# An antibody Fv against the HopJ type III effector protein

The binder covers a mostly helical face of HopJ, a bacterial type III effector protein. This surface mixes exposed hydrophobic side chains with charged and polar ones. All structures here are computed, and each effect reflects a model's rating of the interface rather than a measurement.

Target: MAQSLLAQLKDGSAKFADVLAFIEARYQHTPTAFQNGTQLNAATENQGSAKVFSFAKIEGLNAENTLSLFAEHYASVLATPEATDHQNIRQFMQNGWDGIKFEGDALTAR

Starting Fv: VH: EVQLVESGGVLVKPGGSLKLSCAASGFTFDDYWMSWVRQTPEKRLEWVATIISFGDYTYYTDDVKGRFTVSRDNARNNLFLQMSHLRSEDTGIYYCSRNMFPIKAGFWGRGTTLTVSS VL: DIQMTQSPTSLSVSVGETVTITCRISENAKNYLAWYQQKEGKSPQLLVYAVSKLADGVPSRFSGSGSGTQYSLKINSLQSEDFGNYYCQHHTISSSTFGGGTKVEIK

Predicted complex (target, then binder):
């Protein structure tokens, strides 16, 4: 299922809002705190990232395919490798799945 | 079987230009970042350039910026390094690598030797 | 501008000895640290990534460790096939620097 979305991300036809809509159509989101390397995310913070990482884990995506789900935000990181914005993207590039710890399930199947 | 085969290394005079090629097989080429790494006659390893999976972004060591261009043809599974304004310190064995994400050389080719000398 | 110092430059050792190679880096490398082995006449090969994770097929006599600015590669009970050159690497998402190398040769 994710293969069609990944193809649209690679050719630039899908944006981050499309990724979130795809996930929200299939899963109920519960705001959930999570750690990503040195980035600590409260349940009130960065819940788009929580959706992406939880969805990618359910789908068994590798690190680069997980990052592609951030769409134009991943492209921004690739264009500005020395910047400090988008810490959830940059931390995942550094640590991969080993750096991810959720305090609960952010997504449950509809 | 994963294979990376570099070619194009020759003797070139200082100031010259040359294009290296790397033919890839045995894996899905456009799933990987690719790099060029060179080894000097003194056996030092130097990262030269990296290109991401679809070629949209490239990164270079400072020494080669403005002189070298890395590119890829995903339809033909080829990686390239276009070099210009070659200097004697560019002499070495040039390896193509398939990256372990993001910039680790997970798999190395056999290398092609470039000599820049008068 | 990353400065990397690899030591020693060379070692003469016998089979069965334990070898430690050190890489010092001018800033905190975090987990962006890898080790490579190059046997005579061959291409380099990845041994260790993320400081301490062994690449596929690498024997357990190899181990990586370290934090901050100092990292080590250890070879327990060195075998005859372990002679060669060893390199540390620090990388980011957009750059890479190698250490100067360590030659491990038979005593």
């Amino acid at each position: 299922m994710a293969q069609s979305l990944l193809a649209q991300l690679k050719d630039g036809s899908a944006k981050f809002a499309d990724v979130l809509a795809f996930i929200e159509a299939r899963y109920q989101h519960t705001p959930t705190a999570f750690q990503n390397g040195t980035q600590l995310n409260a349940a009130t913070e960065n819940q788009g990232s929580a959706k992406v990482f939880s969805f990618a884990k359910i789908e068994g995506l590798n690190a680069e395919n997980t990052l592609s789900l951030f769409a134009e935000h991943y492209a921004s990181v690739l264009a500005t490798p020395e910047a400090t914005d988008h810490q959830n993207i940059r931390q995942f590039m550094q640590n991969g799945w080993d750096g991810i710890k959720f305090e609960g399930d952010a997504l449950t199947a509809r | 079987e994963v294979q990376l085969v570099e070619s194009g290394g020759v003797l070139v005079k200082p100031g010259g230009s040359l294009k290296l090629s790397c033919a890839a097989s045995g894996f899905t080429f456009d799933d990987y970042w690719m790099s060029w790494v060179r080894q000097t006659p003194e056996k030092r390893l130097e990262w030269v350039a990296t290109i991401i999976s679809f070629g949209d972004y490239t990164y270079y060591t400072d020494d080669v910026k403005g002189r070298f261009t890395v590119s890829r043809d995903n339809a033909r599974n080829n990686l390239f390094l276009q070099m210009s304004h070659l200097r004697s310190e560019d002499t070495g064995i040039y390896y193509c690598s398939r990256n372990m994400f993001p910039i680790k050389a997970g798999f190395w080719g056999r290398g092609t030797t470039l000599t820049v000398s008068s | 501008d990353i400065q990397m110092t690899q030591s020693p430059t060379s070692l003469s050792v016998s089979v069965g000895e334990t070898v430690t190679i050190t890489c010092r880096i001018s800033e905190n490398a975090k987990n962006y640290l890898a080790w490579y082995q190059q046997k005579e006449g061959k291409s380099p090969q990845l041994l260790v990534y993320a400081v301490s994770k062994l690449a596929d097929g690498v024997p357990s006599r190899f181990s990586g460790s370290g934090s901050g600015t100092q990292y080590s590669l250890k070879i327990n009970s060195l075998q005859s096939e372990d002679f060669g050159n060893y390199y540390c690497q620090h990388h980011t998402i957009s750059s890479s620097t190698f250490g100067g190398g360590t030659k491990v040769e038979i005593k």

Heavy- and light-chain residues carry H: and L:, and target residues have no prefix. Numbering is sequential along each chain, not by an antibody scheme. At the start, the heavy chain reaches K10, E64, L67, A75, L78, A79 and M93, while the light chain meets P81, M93, Q94, N95 and D98. Each variant is made from, and compared with, the best design so far, called the parent.

1. H:S53F and H:F54W enlarge neighbours in CDR-H2, where the serine hydrogen-bonds to E64 and the phenylalanine rests against K10. By the model, this variant is far less likely to bind. It has no reliable placement on the target, so its contacts cannot be read. Crowding is plausible, but either mutation could be responsible.

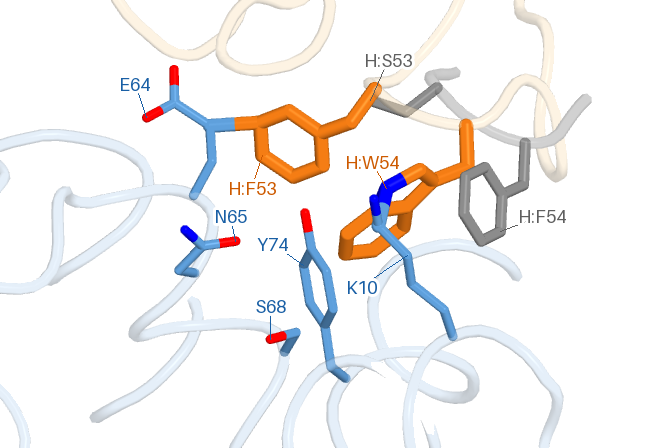
H:S53F and H:F54W near K10, E64 and Y74, with old side chains gray, new ones orange and target residues blue. In every panel, a dashed line is a polar contact in that particular model; the description keeps to bonds found in a majority of the models.

2. L:I93W replaces a CDR-L3 isoleucine that touches P81 and M93. The variant is predicted to bind more tightly and becomes the parent. Tryptophan keeps those contacts and extends to V77 and L78, while its backbone hydrogen-bonds to Q94. The broad indole probably covers more of this hydrophobic patch than isoleucine can.

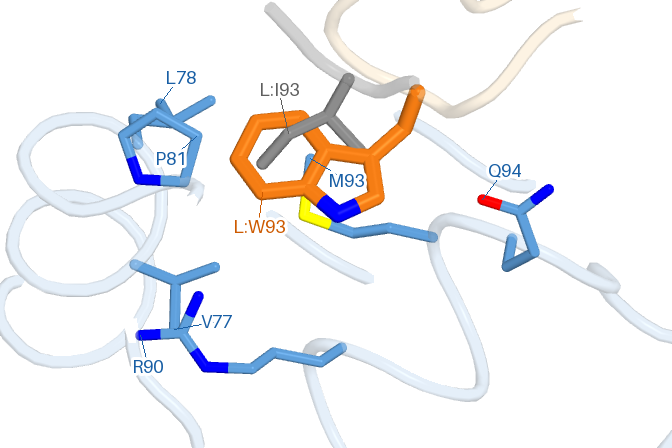
L:I93W beside V77, L78, P81 and M93.

3. H:S53T adds a methyl group to the serine bonded to E64, and L:W93L shrinks the side chain spanning V77, L78, P81 and M93. Predicted binding is much weaker. Threonine only grazes E64, and leucine retains just P81 and M93. Both the lost hydrogen bond and the reduced coverage may contribute.

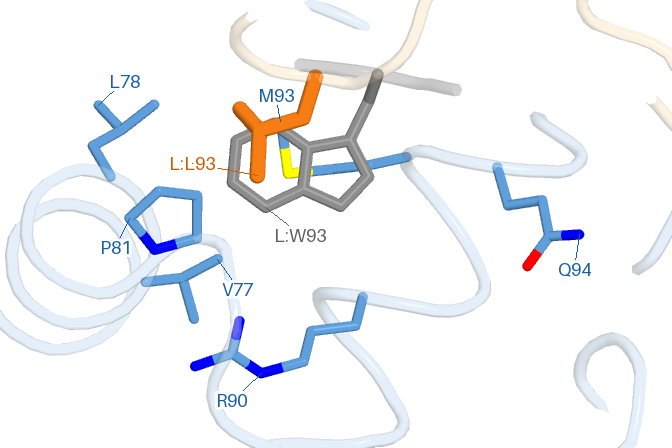
L:W93L with V77, L78, P81 and M93.

4. H:W33S removes a CDR-H1 ring that hydrogen-bonds to E64 and contacts L78 and M93. L:Y32H changes a tyrosine lying against Q94 and bonded to N95. The model finds binding about as likely as before, and the parent stays. Serine still bonds to E64, histidine bonds to Q94 and N95, and H:D31 gains a salt bridge to K10. These polar contacts may offset the lost hydrophobic ones.

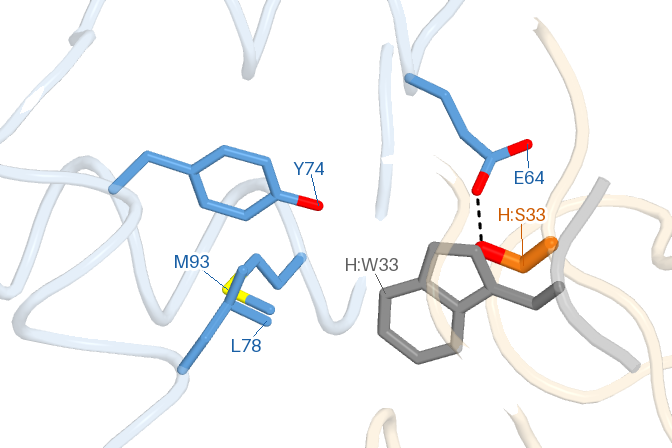
H:W33S near E64, Y74, L78 and M93.

5. H:Y59M, L:Y32S and L:W93L each remove an aromatic ring. H:Y59 bonds to the L78 backbone, L:Y32 meets Q94 and N95, and L:W93 covers V77, L78, P81 and M93. The variant is predicted to bind far more weakly. Methionine makes no lasting contact, serine hardly reaches Q94, and leucine keeps only M93. Contact thins at all the mutated sites, so no single one can be blamed.

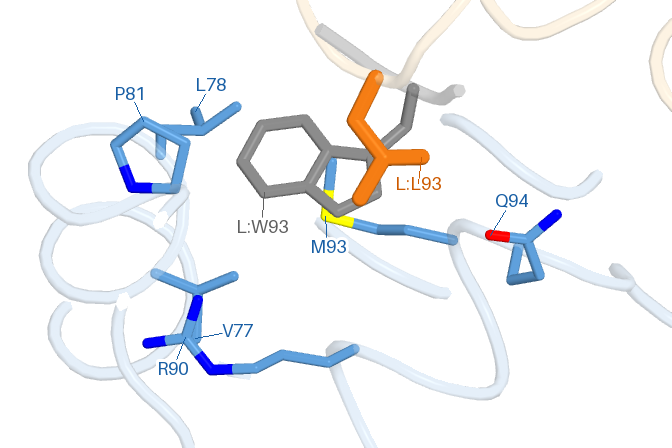
L:W93L set against V77, L78, P81 and M93.

6. H:Y57L replaces a tyrosine that bonds to the A75 backbone and lies on L78 and A79. H:F101Y adds a hydroxyl to the CDR-H3 ring touching A63, E64 and L67, and L:S94N alters a serine that brushes P81. Binding becomes much less likely, by the model, which cannot settle on an arrangement for the complex. Burying a hydroxyl near L67 could be costly, as could losing the H:57 ring, but both are guesses.

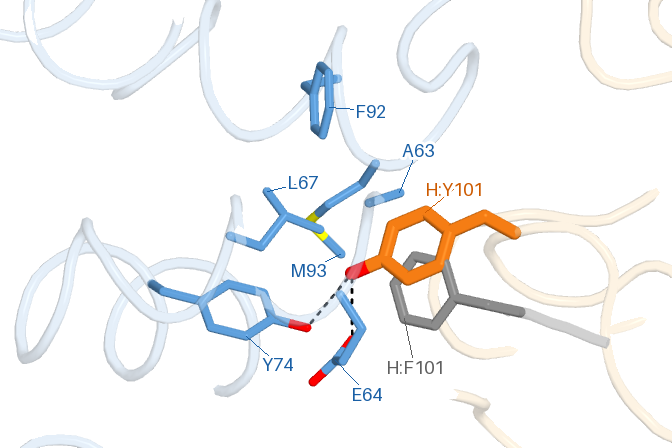
H:F101Y among A63, E64, L67 and M93.

7. H:G55M and L:N31K change residues with no persistent target contact in this parent, while L:Y32W enlarges the ring beside Q94 and N95. The model predicts tighter binding, and all three mutations carry forward. H:M55 touches G12 and forms a backbone-to-backbone hydrogen bond with K10, and H:F54 gains L9 and S68. L:W32 keeps the tyrosine's partners, while L:K31 stays clear of the target. A closer fit of CDR-H2 may explain the gain, though no mutation is tested alone.

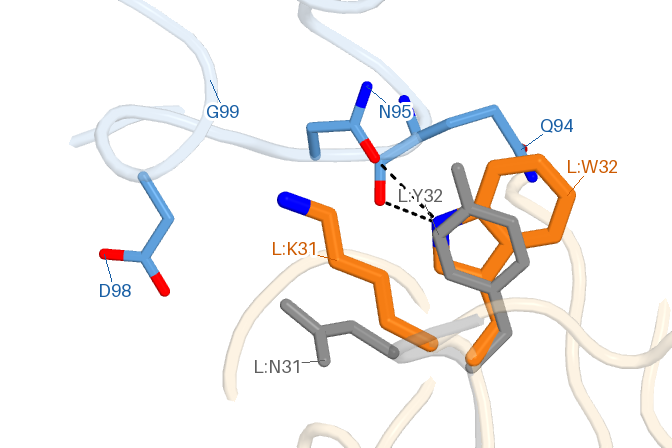
L:Y32W and L:N31K near Q94, N95 and D98.

8. H:I52V trims an isoleucine that makes only glancing contact with Y74 and L78. Predicted binding is essentially unchanged, so isoleucine stays. Valine settles against L78 and H:W33 regains its bond to E64, but H:F54 loses L9, A71 and Y74. The loop appears to trade some contacts for others.

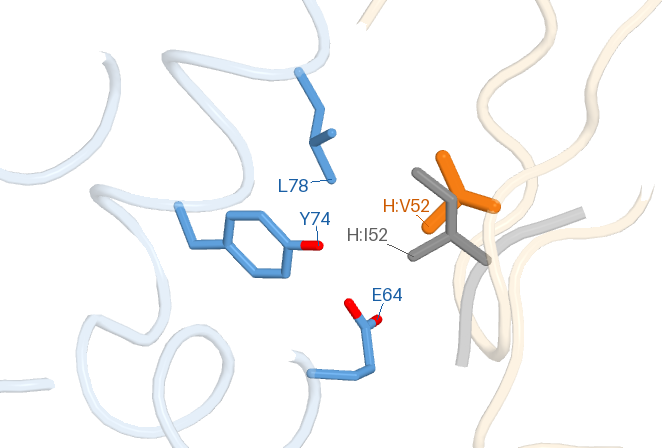
H:I52V beside E64, Y74 and L78.

9. H:W33N, H:M55D and H:Y59I change the tryptophan on E64 and M93, the methionine at K10 and G12, and the tyrosine bonded to the L78 backbone. This combination is far less likely to bind, by the model, and yields no trustworthy complex. Isoleucine cannot supply tyrosine's hydrogen bond, and aspartate brings negative charge near D11, but the cause remains unresolved.

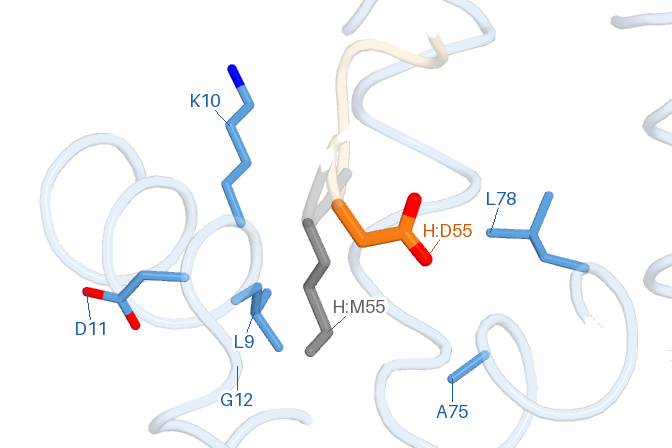
H:M55D near K10, D11 and G12, with the variant laid onto the parent's pose.

10. H:D31R reverses the charge of an aspartate that forms a salt bridge with K10 and a hydrogen bond with N65. L:S94T modifies the serine skimming P81. A large drop in predicted binding follows. Threonine now sits against P81, but arginine makes only faint contact with Q3, K10, E64 and N65. Putting a positive charge beside K10 is the likelier cause.

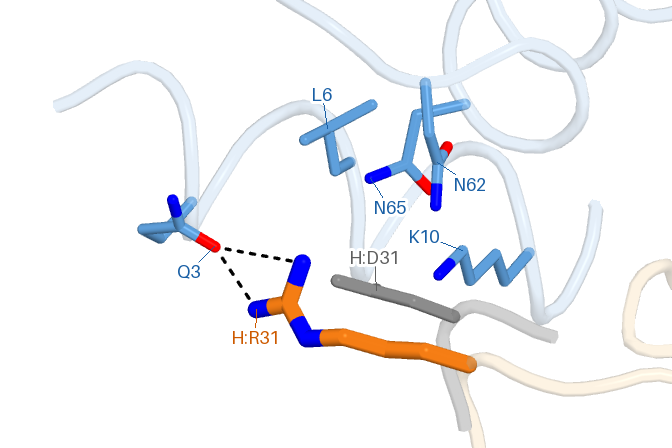
H:D31R with Q3, K10, N62 and N65.

11. H:Y57F removes the hydroxyl from a ring now resting on A75 and L78. H:F101V shrinks the residue touching A63, E64, L67, M93 and G96. The pair is predicted to bind more tightly, giving a new parent. Phenylalanine adds A79, and valine keeps A63, L67 and M93. Nearby, H:P102 reaches G96, L:K31 reaches Q94 and L:W32 reaches M93. The smaller valine may let these loops approach more closely, though the phenylalanine could also account for the gain.

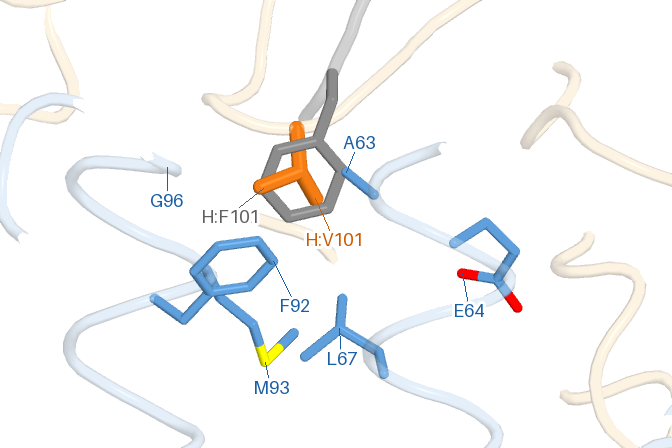
H:F101V among A63, L67, M93 and G96.

12. H:W33L, H:V101R and H:P102V replace the tryptophan at E64 and M93, the valine on A63, L67 and M93, and the proline against N95 and G96. The model expects weaker binding. Arginine forms a salt bridge with E64 and a hydrogen bond with Y74, but gives up A63 and L67. The new leucine and valine hardly engage the target. The added salt bridge apparently does not repay the lost packing and H:W33's hydrogen bond.

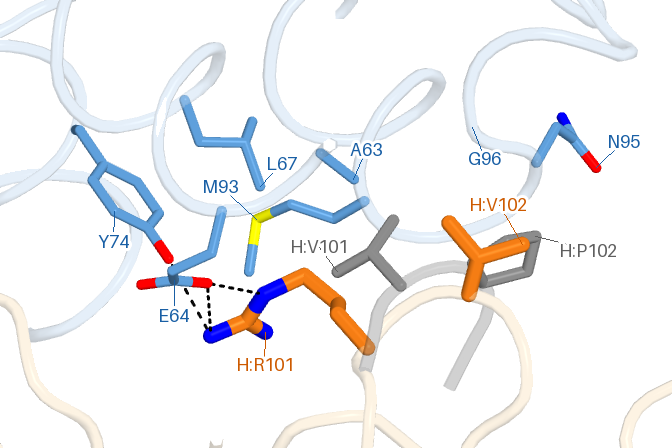
H:V101R and H:P102V near E64, Y74, N95 and G96.

13. L:K31H changes the lysine lying along Q94, and L:S94T the serine against P81. By the model, the variant is less likely to bind. Both contacts survive, and histidine even hydrogen-bonds to Q94, so the local changes do not explain the result. Elsewhere, H:V101 loses A63, H:P102 loses G96 and L:W32 loses M93, which suggests a looser fit.

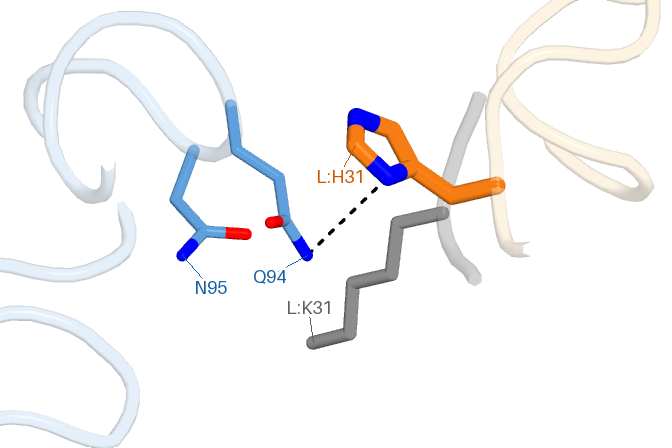
L:K31H beside Q94 and N95.

14. H:I52T makes the residue on L78 polar. L:W32Y and L:W93I restore starting residues in place of tryptophans that touch M93 and Q94, and V77, L78, P81 and M93, respectively. The variant is predicted to bind about as tightly as the parent, which is kept. Threonine holds L78, tyrosine keeps Q94, and isoleucine keeps P81 and M93. H:W33 and H:F54 pick up L78, perhaps compensating. The earlier advantage of L:W93 therefore seems to depend on its surroundings.

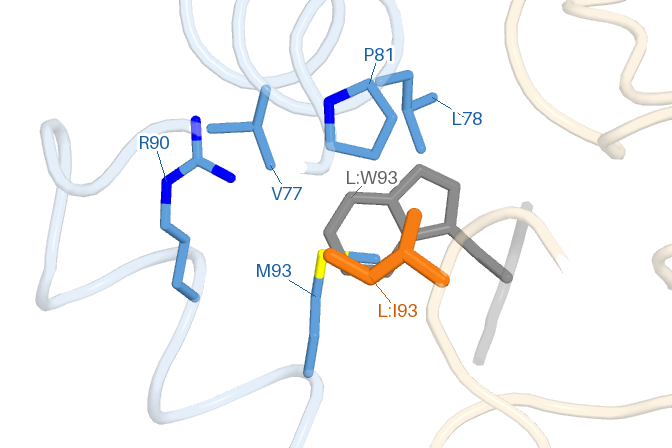
L:W93I near V77, L78, P81 and M93.

15. H:I52Y and H:F57W enlarge side chains that share L78, the latter also touching A75 and A79. Much weaker binding is predicted. Tyrosine contacts L78 and M93, and tryptophan bonds to the L78 backbone, but the Fv shifts on the target. H:D30 and H:D31 lose their bonds to K10, and H:F54 leaves L9. The added bulk probably levers the heavy chain away from that edge.

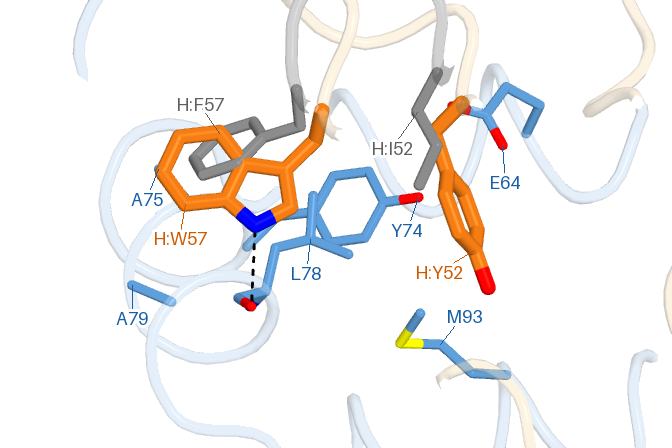
H:I52Y and H:F57W around A75, L78, A79 and M93.

16. H:S53T changes a serine now only brushing K10 and E64, and H:Y59T replaces the tyrosine bonded to the L78 backbone. The model rates binding as less likely. H:T53 remains a marginal contact, while H:T59 no longer reaches the target. The missing backbone hydrogen bond is the most evident explanation, although H:S53T may contribute.

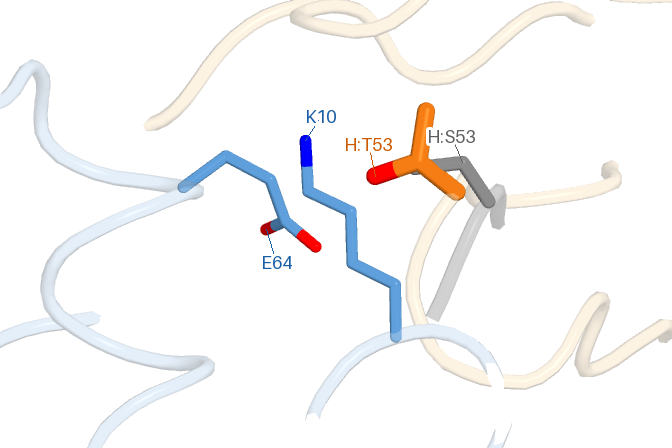
H:S53T beside K10 and E64.

The best design overall is variant 11, which carries H:G55M, H:Y57F, H:F101V, L:N31K, L:Y32W and L:I93W. It is predicted to bind far more tightly than the starting Fv, and the model is confident in its interface.

Final Fv: VH: EVQLVESGGVLVKPGGSLKLSCAASGFTFDDYWMSWVRQTPEKRLEWVATIISFMDFTYYTDDVKGRFTVSRDNARNNLFLQMSHLRSEDTGIYYCSRNMVPIKAGFWGRGTTLTVSS VL: DIQMTQSPTSLSVSVGETVTITCRISENAKKWLAWYQQKEGKSPQLLVYAVSKLADGVPSRFSGSGSGTQYSLKINSLQSEDFGNYYCQHHTWSSSTFGGGTKVEIK

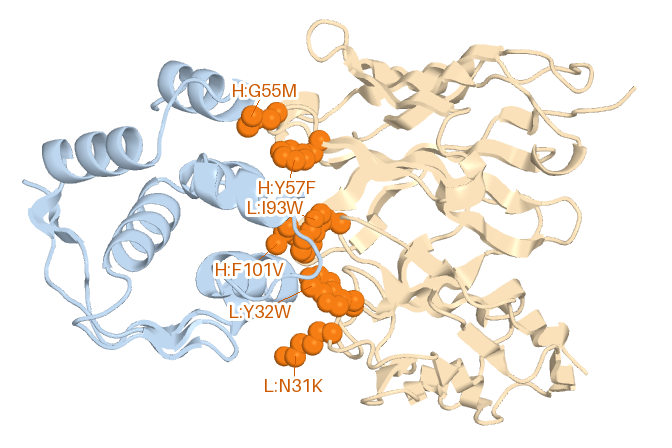
The final complex, with the target pale blue, the binder pale orange and side chains that differ from the start as orange spheres.

The predictions favor hydrophobic coverage of the target's L67, L78, P81 and M93, with side chains sized to fit. That means compact valine at H:101, a modest side chain at H:52, phenylalanine at H:57 and a ring at L:32. Tryptophan at L:93 is the only gain traced to a single mutation, although isoleucine serves in one later combination. H:F54 and H:M55 extend the coverage toward L9 and G12.

Around this core, the predictions favor matched polar partners: aspartate at H:31 for K10, a hydrogen-bond donor at H:33 for E64, and tyrosine at H:59 for the L78 backbone. L:K53 pairs with D98 in both the starting and final designs, but is never varied.

The changes to avoid, all inferred from combined mutations, are positive charge facing K10, paired bulky substitutions in CDR-H2, leucine at L:93, and replacing H:S53 or H:Y59. In these predictions, a new hydrogen bond or salt bridge is not enough when the surrounding fit loosens.